The surface this nanobody covers on its target, a metal-binding protein from Bacillota, is part helix and part loop, with charged side chains scattered among tyrosines and prolines. All structures and outcomes here are computed, so any statement about binding is a prediction with no experiment behind it.

Target sequence: MKAYLQNGNFSEIKAIDDVHCIHITQEVRDRCADNYCGFYGKNYMCPPSVGDLEYYQKLILTYQKGLIFSKIYALKNKYDHQGMVNSGLEFRDAIQKINKAAKAENRDCLFFTAGTCSICETCAILSQEPCRFPDETMPSLEASGIDVVTLSRDLGMNYNNGPNKVTYFGLVLYQD

Starting nanobody: EVQLVESGGGLVQAGGSLRLSCVASGITFITGAMAWYRQPPGNERDWVATIKNGKAVTADSVKGRFTVSRDNAKNTLYLQMNSLEPEDTATYYCWDQYYIIWGQGTLVTVSS

Backbone model:
């Protein structure tokens, strides 16, 4: 699995030897439900359609190991919203390509991304149609209720990387 | 029009078994997660089991007793329920992720 991540040029990669260290909390899921990101009910990978919190709690336990990874992007300033959008798109696209490569080799893995699905310009949910790319979508850390702040800190990762930067986190769970 | 229709519910004695079916009908192929939920009398709907891409997970309350499976050729979701207990008495519902639809439910009553 680590070899697949090399193609993403990630800033930090840390191993998770025991998936039980990944905490799923209602507080993180509630942030998504309060529509802080603006996509609640407007994307299949956001609540409510992303699935039940307990489902993710049990799904994680079907894997043995994980890798948490991050990428740091420079912004023009703290108000560089377009820089945030573009960097988020690049980050999710890199993970999507890695996920496709791993799945093409029949790897049993599950990727979590930062932010909601961005494969389509507008999600098919808004037109009441099925997802157009059902094998390519990935849940986000936030929608799955994963406490990435605690997880990154416990593994010695840098969560905040200074002014005029954004750091995105991803997670992959896998079997050997 | 996509519809989910549950069947296989009924009255069963404690320790018995039932197999629930959920047939998805319509012209669109179902590719998302599918799940079983249950609503005990007077209570809220609880998650029971989910299957996606051949990987099945179940709630702790039914682990080892219930098995979710899917037959893609028949467009049918199954819930095999073994070692039934009175606490399993509920209306059981089928759910599909990408259509955000529920079936009408099938009642399971477990007598002591």
């Amino acid at each position: 699995m680590k070899a697949y991540l090399q193609n993403g040029n990630f800033s930090e990669i840390k191993a998770i030897d025991d998936v039980h260290c990944i905490h799923i909390t209602q507080e993180v899921r509630d942030r998504c439900a309060d529509n802080y990101c603006g996509f609640y009910g407007k994307n299949y990978m956001c609540p409510p359609s992303v699935g039940d919190l307990e489902y993710y709690q049990k799904l994680i336990l079907t894997y043995q190991k994980g890798l948490i990874f991050s990428k740091i992007y420079a912004l023009k300033n703290k108000y560089d919203h377009q820089g945030m959008v573009n960097s988020g798109l690049e980050f999710r696209d890199a993970i999507q390509k890695i996920n496709k490569a791993a799945k093409a080799e029949n790897r049993d893995c599950l990727f979590f991304t930062a932010g909601t699905c961005s494969i389509c310009e507008t999600c098919a949910i808004l037109s009441q149609e099925p997802c157009r790319f059902p094998d390519e979508t990935m849940p986000s850390l936030e929608a799955s209720g994963i406490d990435v702040v605690t997880l990154s800190r416990d593994l010695g990762m840098n969560y905040n990387n200074g002014p005029n930067k954004v750091t995105y986190f991803g997670l992959v769970l896998y079997q050997d | 029009e996509v519809q989910l229709v549950e069947s296989g519910g009924g009255l069963v004695q404690a320790g018995g078994s039932l197999r629930l079916s959920c047939v998805a009908s319509g012209i669109t192929f179902i590719t998302g997660a599918m799940a079983w939920y249950r609503q005990p009398p007077g209570n809220e709907r609880d998650w029971v089991a989910t299957i996606k891409n051949g990987k099945a997970v179940t709630a702790d309350s039914v682990k080892g007793r219930f098995t979710v499976s899917r037959d893609n050729a028949k467009n049918t979701l199954y819930l095999q329920m073994n070692s039934l207990e009175p606490e399993d008495t509920a209306t059981y519902y089928c759910w599909d992720q990408y259509y955000i639809i529920w079936g009408q439910g099938t009642l399971v009553t477990v007598s002591s």

Residues are numbered sequentially along each chain, without an antibody numbering scheme. At the start, the binder's framework and CDR2 lie against the target helix carrying Glu54, Tyr55 and Lys58, while CDR3 reaches the target loops around Tyr44 and Pro134. Each design is built on the best design so far and compared with it.

The first design changes the binder's Lys55 to Leu in CDR2, and it is far inferior by the score. The lysine forms a salt bridge with the target's Asp108, whereas the leucine variant cannot be placed on the target with confidence. Leucine has no charge to offer a carboxylate, so the missing ion pair is a likely cause.

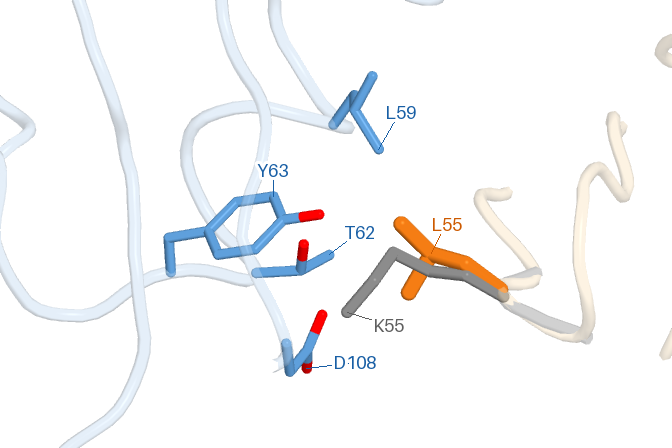
Lys55 to Leu, laid onto the earlier pose, with the old side chain gray, the new one orange and the target's Leu59, Thr62, Tyr63 and Asp108 blue. Throughout, dashed lines are the polar contacts of just the one model drawn; a bond that most other predictions lack is treated as absent in the text.

Mutating the binder's Thr50 to Val, also in CDR2, gives a design that is much inferior. The threonine rests against the target's Tyr55, and with valine no dependable pose emerges. The two side chains have nearly the same shape, which suggests that the hydroxyl matters, although the packing contact alone doesn't show why.

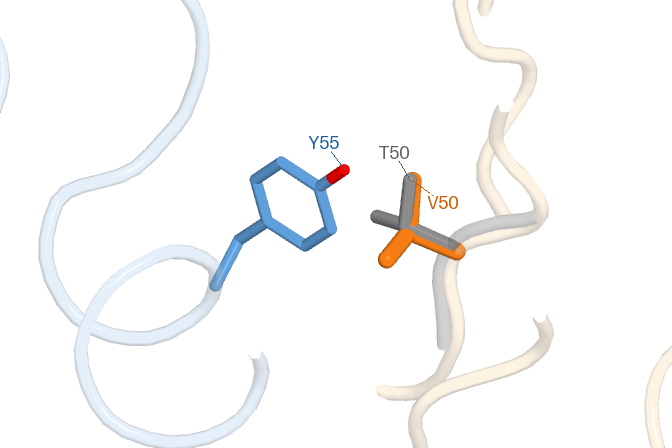
Thr50 to Val, overlaid on the earlier pose beside the target's Tyr55.

Next come two binder mutations together, Asn53 to Ile in CDR2 and Tyr98 to Phe in CDR3. By the score, the pair is inferior by a wide margin. Asn53 only grazes the target's Asp135, but Tyr98 packs against the target's Tyr44, Met45, Cys131 and Pro134, with hydrogen bonds to Thr137 and, through its own backbone, to Tyr44. The variant's placement is uncertain, and neither mutation can be blamed individually.

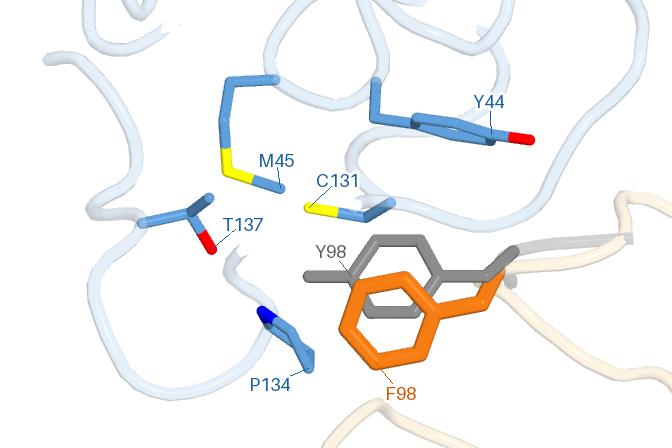
Tyr98 to Phe, superimposed on the earlier pose among the target's Tyr44, Met45, Cys131, Pro134 and Thr137.

With the binder's Lys52 to Glu in CDR2, the design is far inferior. The lysine merely brushes the target's Tyr55, yet the glutamate variant has no reliable pose. So light a contact explains little, though reversing a charge may be unfavorable on a surface with several acidic residues.

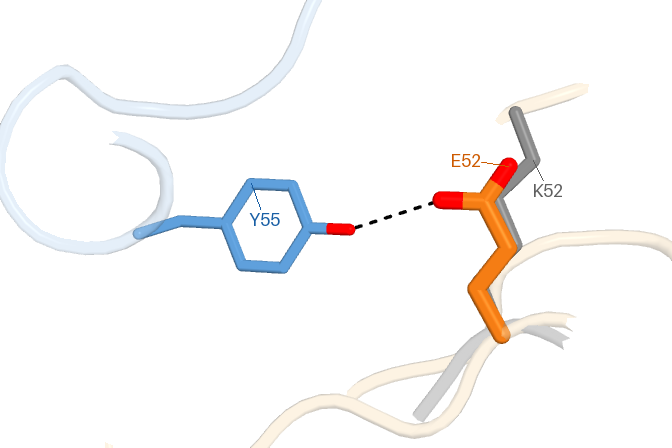
Lys52 to Glu, shown with the target's Tyr55.

Changing the binder's Lys55 to Met yields a design that the score rates as greatly inferior. Methionine approximates lysine's long, flexible chain but cannot form the salt bridge to the target's Asp108, and the docking becomes uncertain. Taken with the leucine result, this points to the charged tip as the important part.

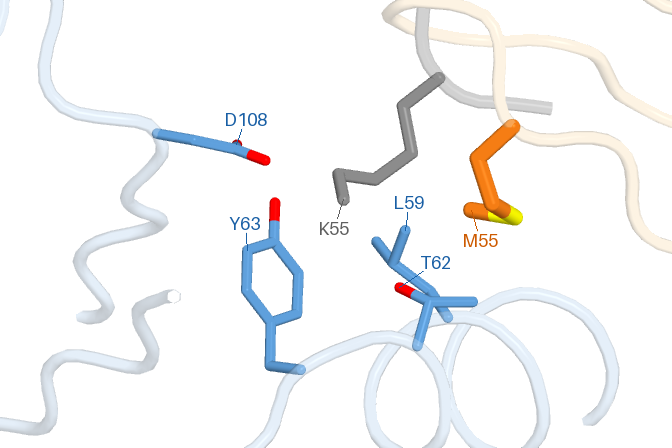
Lys55 to Met near the target's Leu59, Thr62, Tyr63 and Asp108.

In CDR3, the binder's Ile100 to Gln is inferior by the score. Isoleucine lies against the target's Tyr44, Ser49 and Ile125, while the longer, polar glutamine leaves the model without a settled pose. Glutamine may fit this spot poorly, but one substitution can't establish what the position needs.

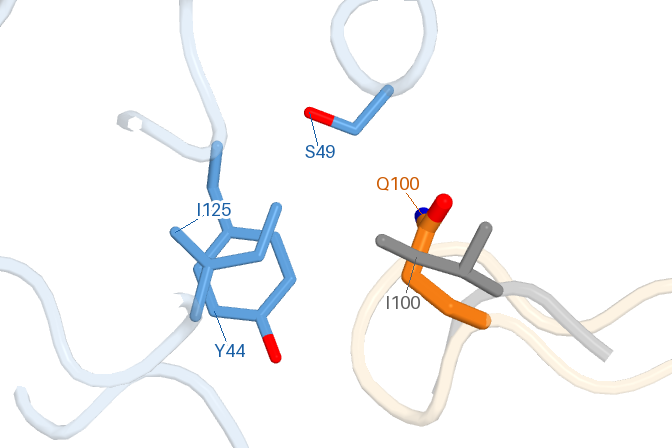
Ile100 to Gln with the target's Tyr44, Ser49 and Ile125.

The binder's Thr31 to Gly, in CDR1, makes a superior design. Neither residue touches the target consistently, so the contacts offer no explanation. Glycine allows backbone angles that threonine resists, and it may let the loop settle more comfortably. This becomes the best design so far, and Gly31 is carried forward.

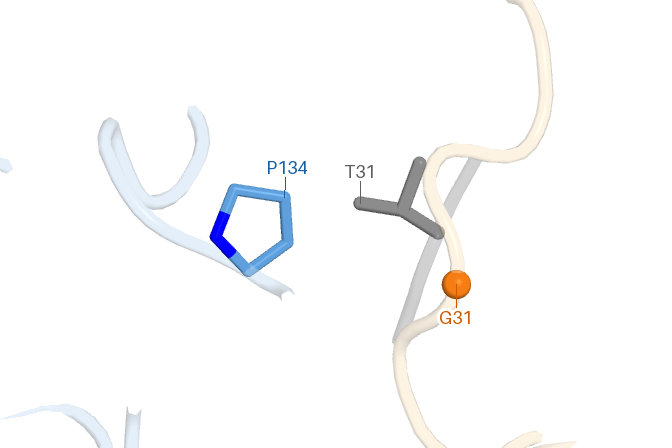
Thr31 to Gly, drawn with the target's Pro134.

Pairing the binder's Ile30 to Arg in CDR1 with Tyr98 to Ile proves far inferior. Arg30 packs against the target's Pro134, as Ile30 does. Ile98 keeps the backbone hydrogen bond to the target's Tyr44 and packs against Pro130, Cys131 and Pro134, but gives up the packing on Tyr44 and Met45 and the hydrogen bond to Thr137. A small branched side chain probably can't fill the ring's space, though the arginine could also contribute.

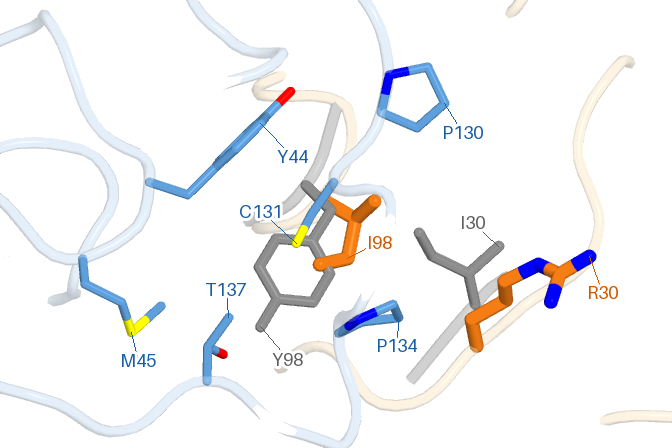
Tyr98 to Ile and Ile30 to Arg, with the target's Tyr44, Met45, Pro130, Cys131, Pro134 and Thr137.

When the binder's Lys52 to Tyr accompanies Tyr98 to Ile, the result is much inferior by the score. Lys52 lightly touches the target's Tyr55 and Thr137 in the best design so far, and Tyr98 holds its cluster of loop contacts. The double mutant finds no convincing pose. It loses a charge in one place and a ring in another, and either could be responsible.

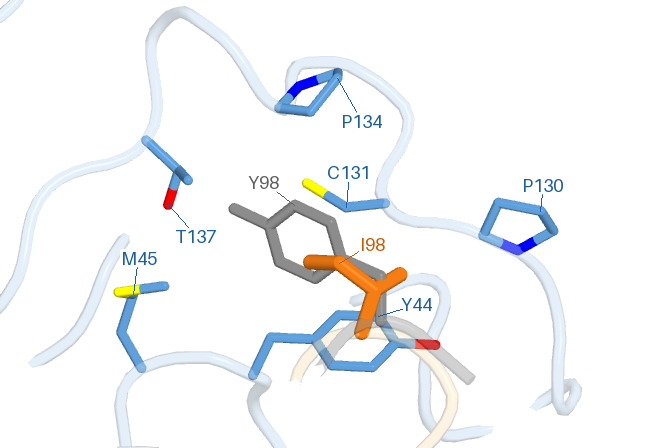
Tyr98 to Ile among the target's Tyr44, Met45, Pro130, Cys131, Pro134 and Thr137.

The score puts a design with the binder's Lys55 to Val and Tyr98 to Asn down as far inferior. Besides pairing with Asp108, the lysine here lies along the target's Leu59, Thr62 and Tyr63. Valine is short and neutral, asparagine has little surface to replace the tyrosine ring, and the complex is no longer modelled with confidence. This fits the earlier Lys55 results, so it says little about Asn98 itself.

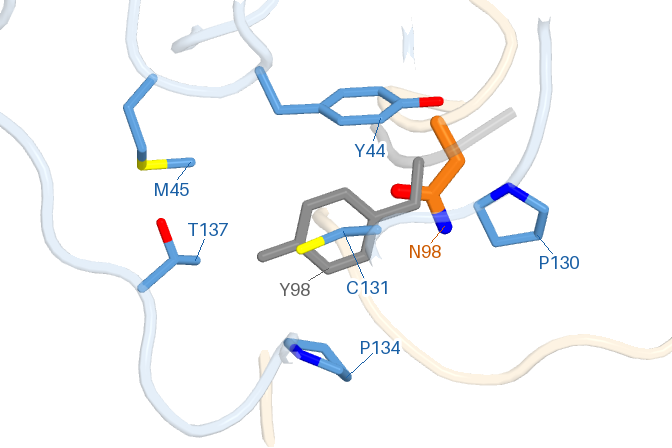
Tyr98 to Asn against the target's Tyr44, Met45, Pro130, Cys131, Pro134 and Thr137.

Combining the binder's Gly32 to Asn in CDR1 with Tyr99 to Thr in CDR3 is superior by the score. Asn32 just reaches the target's Pro134, where glycine has no steady contact, and Thr99 preserves the packing on the target's Pro130. New backbone-mediated hydrogen bonds also appear, from the binder's Asp60, Gln97 and Tyr98 to the target's Glu54, Val50 and Cys131, respectively. The binder seems to seat itself better, though the credit can't be divided. Both mutations join the best design so far.

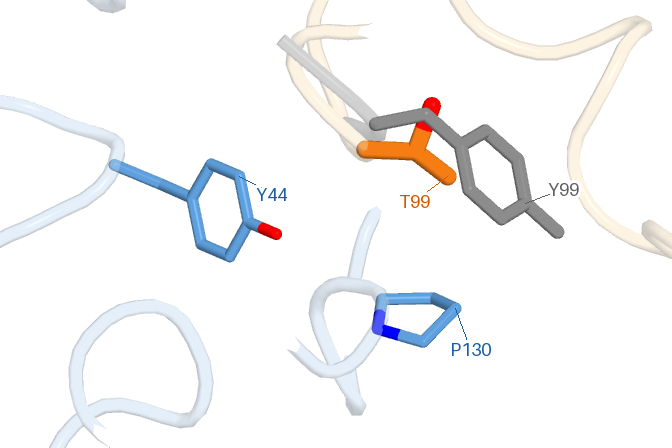
Tyr99 to Thr beside the target's Tyr44 and Pro130.

The binder's Ala33 to Ile in CDR1, together with Lys52 to Arg, comes out greatly inferior. Unlike the alanine, Ile33 skims the target's Val50 and Tyr56, and Arg52 trades a faint touch on Tyr55 for a hydrogen bond to the backbone of Thr137. The binder's Lys55 gains a hydrogen bond to the target's Thr62, and its Gln97 gains contacts with Tyr44 and Ser49. However, the recently acquired bonds to the target's Glu54 and Val50 disappear. The added bulk may shift the binder, and extra contacts evidently don't guarantee a better design.

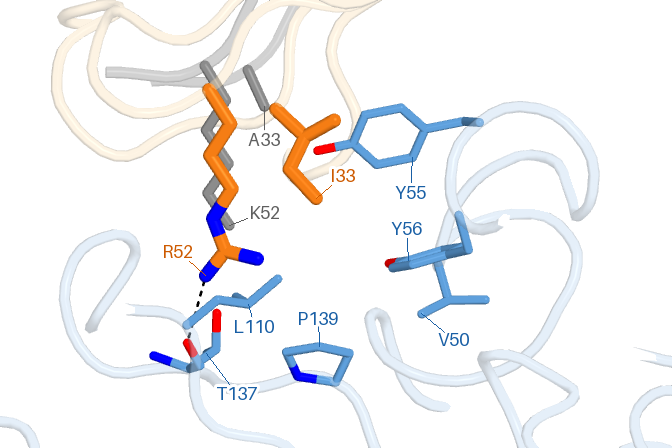
Lys52 to Arg and Ala33 to Ile, with target residues including Val50, Tyr55, Tyr56 and Thr137.

With the binder's Asn53 to His and Tyr98 to Phe, the design is about level by the score. Histidine grazes the target's Asp135 just as asparagine does. Phe98 loses the hydrogen bond to the target's Thr137 but packs against it, along with Tyr44, Met45, Cys131 and Pro134, and both backbone hydrogen bonds survive. The ring thus appears more important than its hydroxyl. That casts suspicion on Ile53 in the earlier pairing, although the background has also changed. Neither mutation is kept.

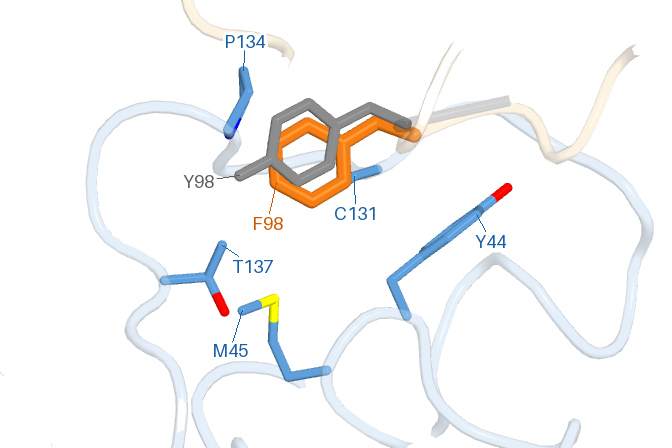
Tyr98 to Phe with the target's Tyr44, Met45, Cys131, Pro134 and Thr137.

Mutating the binder's Ile100 to Asn produces a superior design. Packing against the target's Tyr44, Ser49 and Ile125 fades to light touches. The binder's Lys55 also loses its packing on the target's Leu59, and its Tyr98 loses the hydrogen bond to Thr137. These losses don't explain the gain. Hydrophobic bulk is apparently dispensable here, and asparagine's shorter reach may distinguish it from glutamine, which was tried in an earlier background. Asn100 is carried forward.

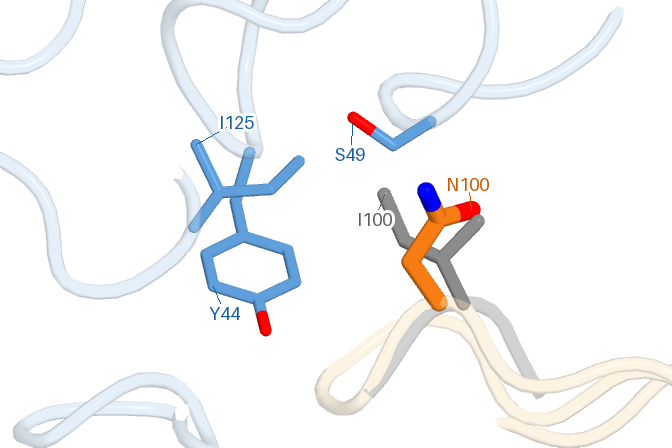
Ile100 to Asn next to the target's Tyr44, Ser49 and Ile125.

The binder's Thr99 to Asp is inferior by the score. Aspartate still packs against the target's Pro130, and the binder's Asn100 gains packing on the target's Tyr44, so no lost contact accounts for it. Tyrosine and threonine are both neutral, and a carboxylate may be costly to shield from water against a proline ring. Thr99 stays.

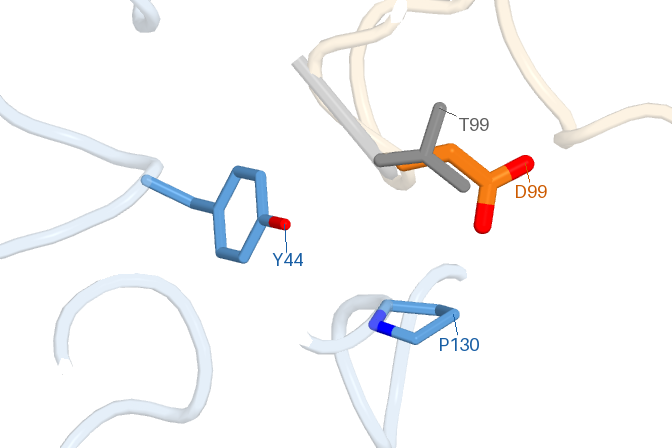
Thr99 to Asp near the target's Tyr44 and Pro130.

The best design overall carries Thr31 to Gly, Gly32 to Asn, Tyr99 to Thr and Ile100 to Asn. It is far superior to the start by the score, and its interface is predicted with confidence.

Final nanobody: EVQLVESGGGLVQAGGSLRLSCVASGITFIGNAMAWYRQPPGNERDWVATIKNGKAVTADSVKGRFTVSRDNAKNTLYLQMNSLEPEDTATYYCWDQYTNIWGQGTLVTVSS

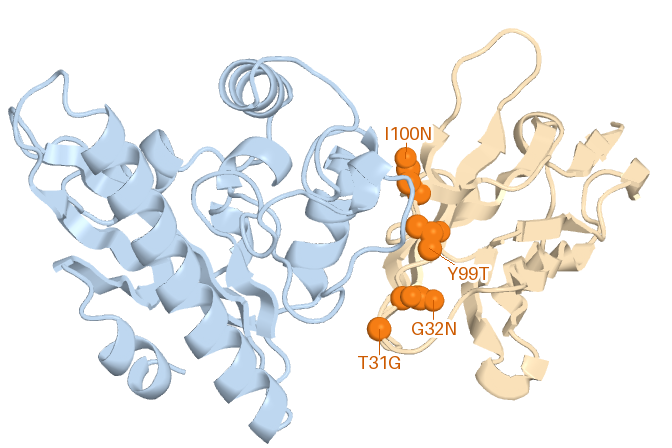
The whole final complex, with the target pale blue, the binder pale orange and the side chains that differ from the start as orange spheres.

For this target, the predictions favor a binder with lysine at 55, pairing with the target's Asp108 and hydrogen bonding to Thr62, and an aromatic ring at 98 against the target's Met45, Cys131, Pro134 and Thr137. The binder's Trp47, Thr50 and Val57 cover the target's Tyr55, and its Asp60 pairs with Lys58. Its Tyr37 hydrogen bonds to the target's Asp52, while its Trp95 and Gln97 engage the target around Ser49 and Val50. Of these supporting positions, only 50 was varied.

Around that core, the predictions favor glycine at binder position 31, asparagine at 32 together with threonine at 99, and asparagine at 100. They disfavor neutral replacements for Lys55, valine at 50, glutamine at 100 and acidic residues at 52 or 99. Nonaromatic residues at 98 and bulkier ones at 33 and 52 also look best avoided, though that evidence comes only from paired mutations.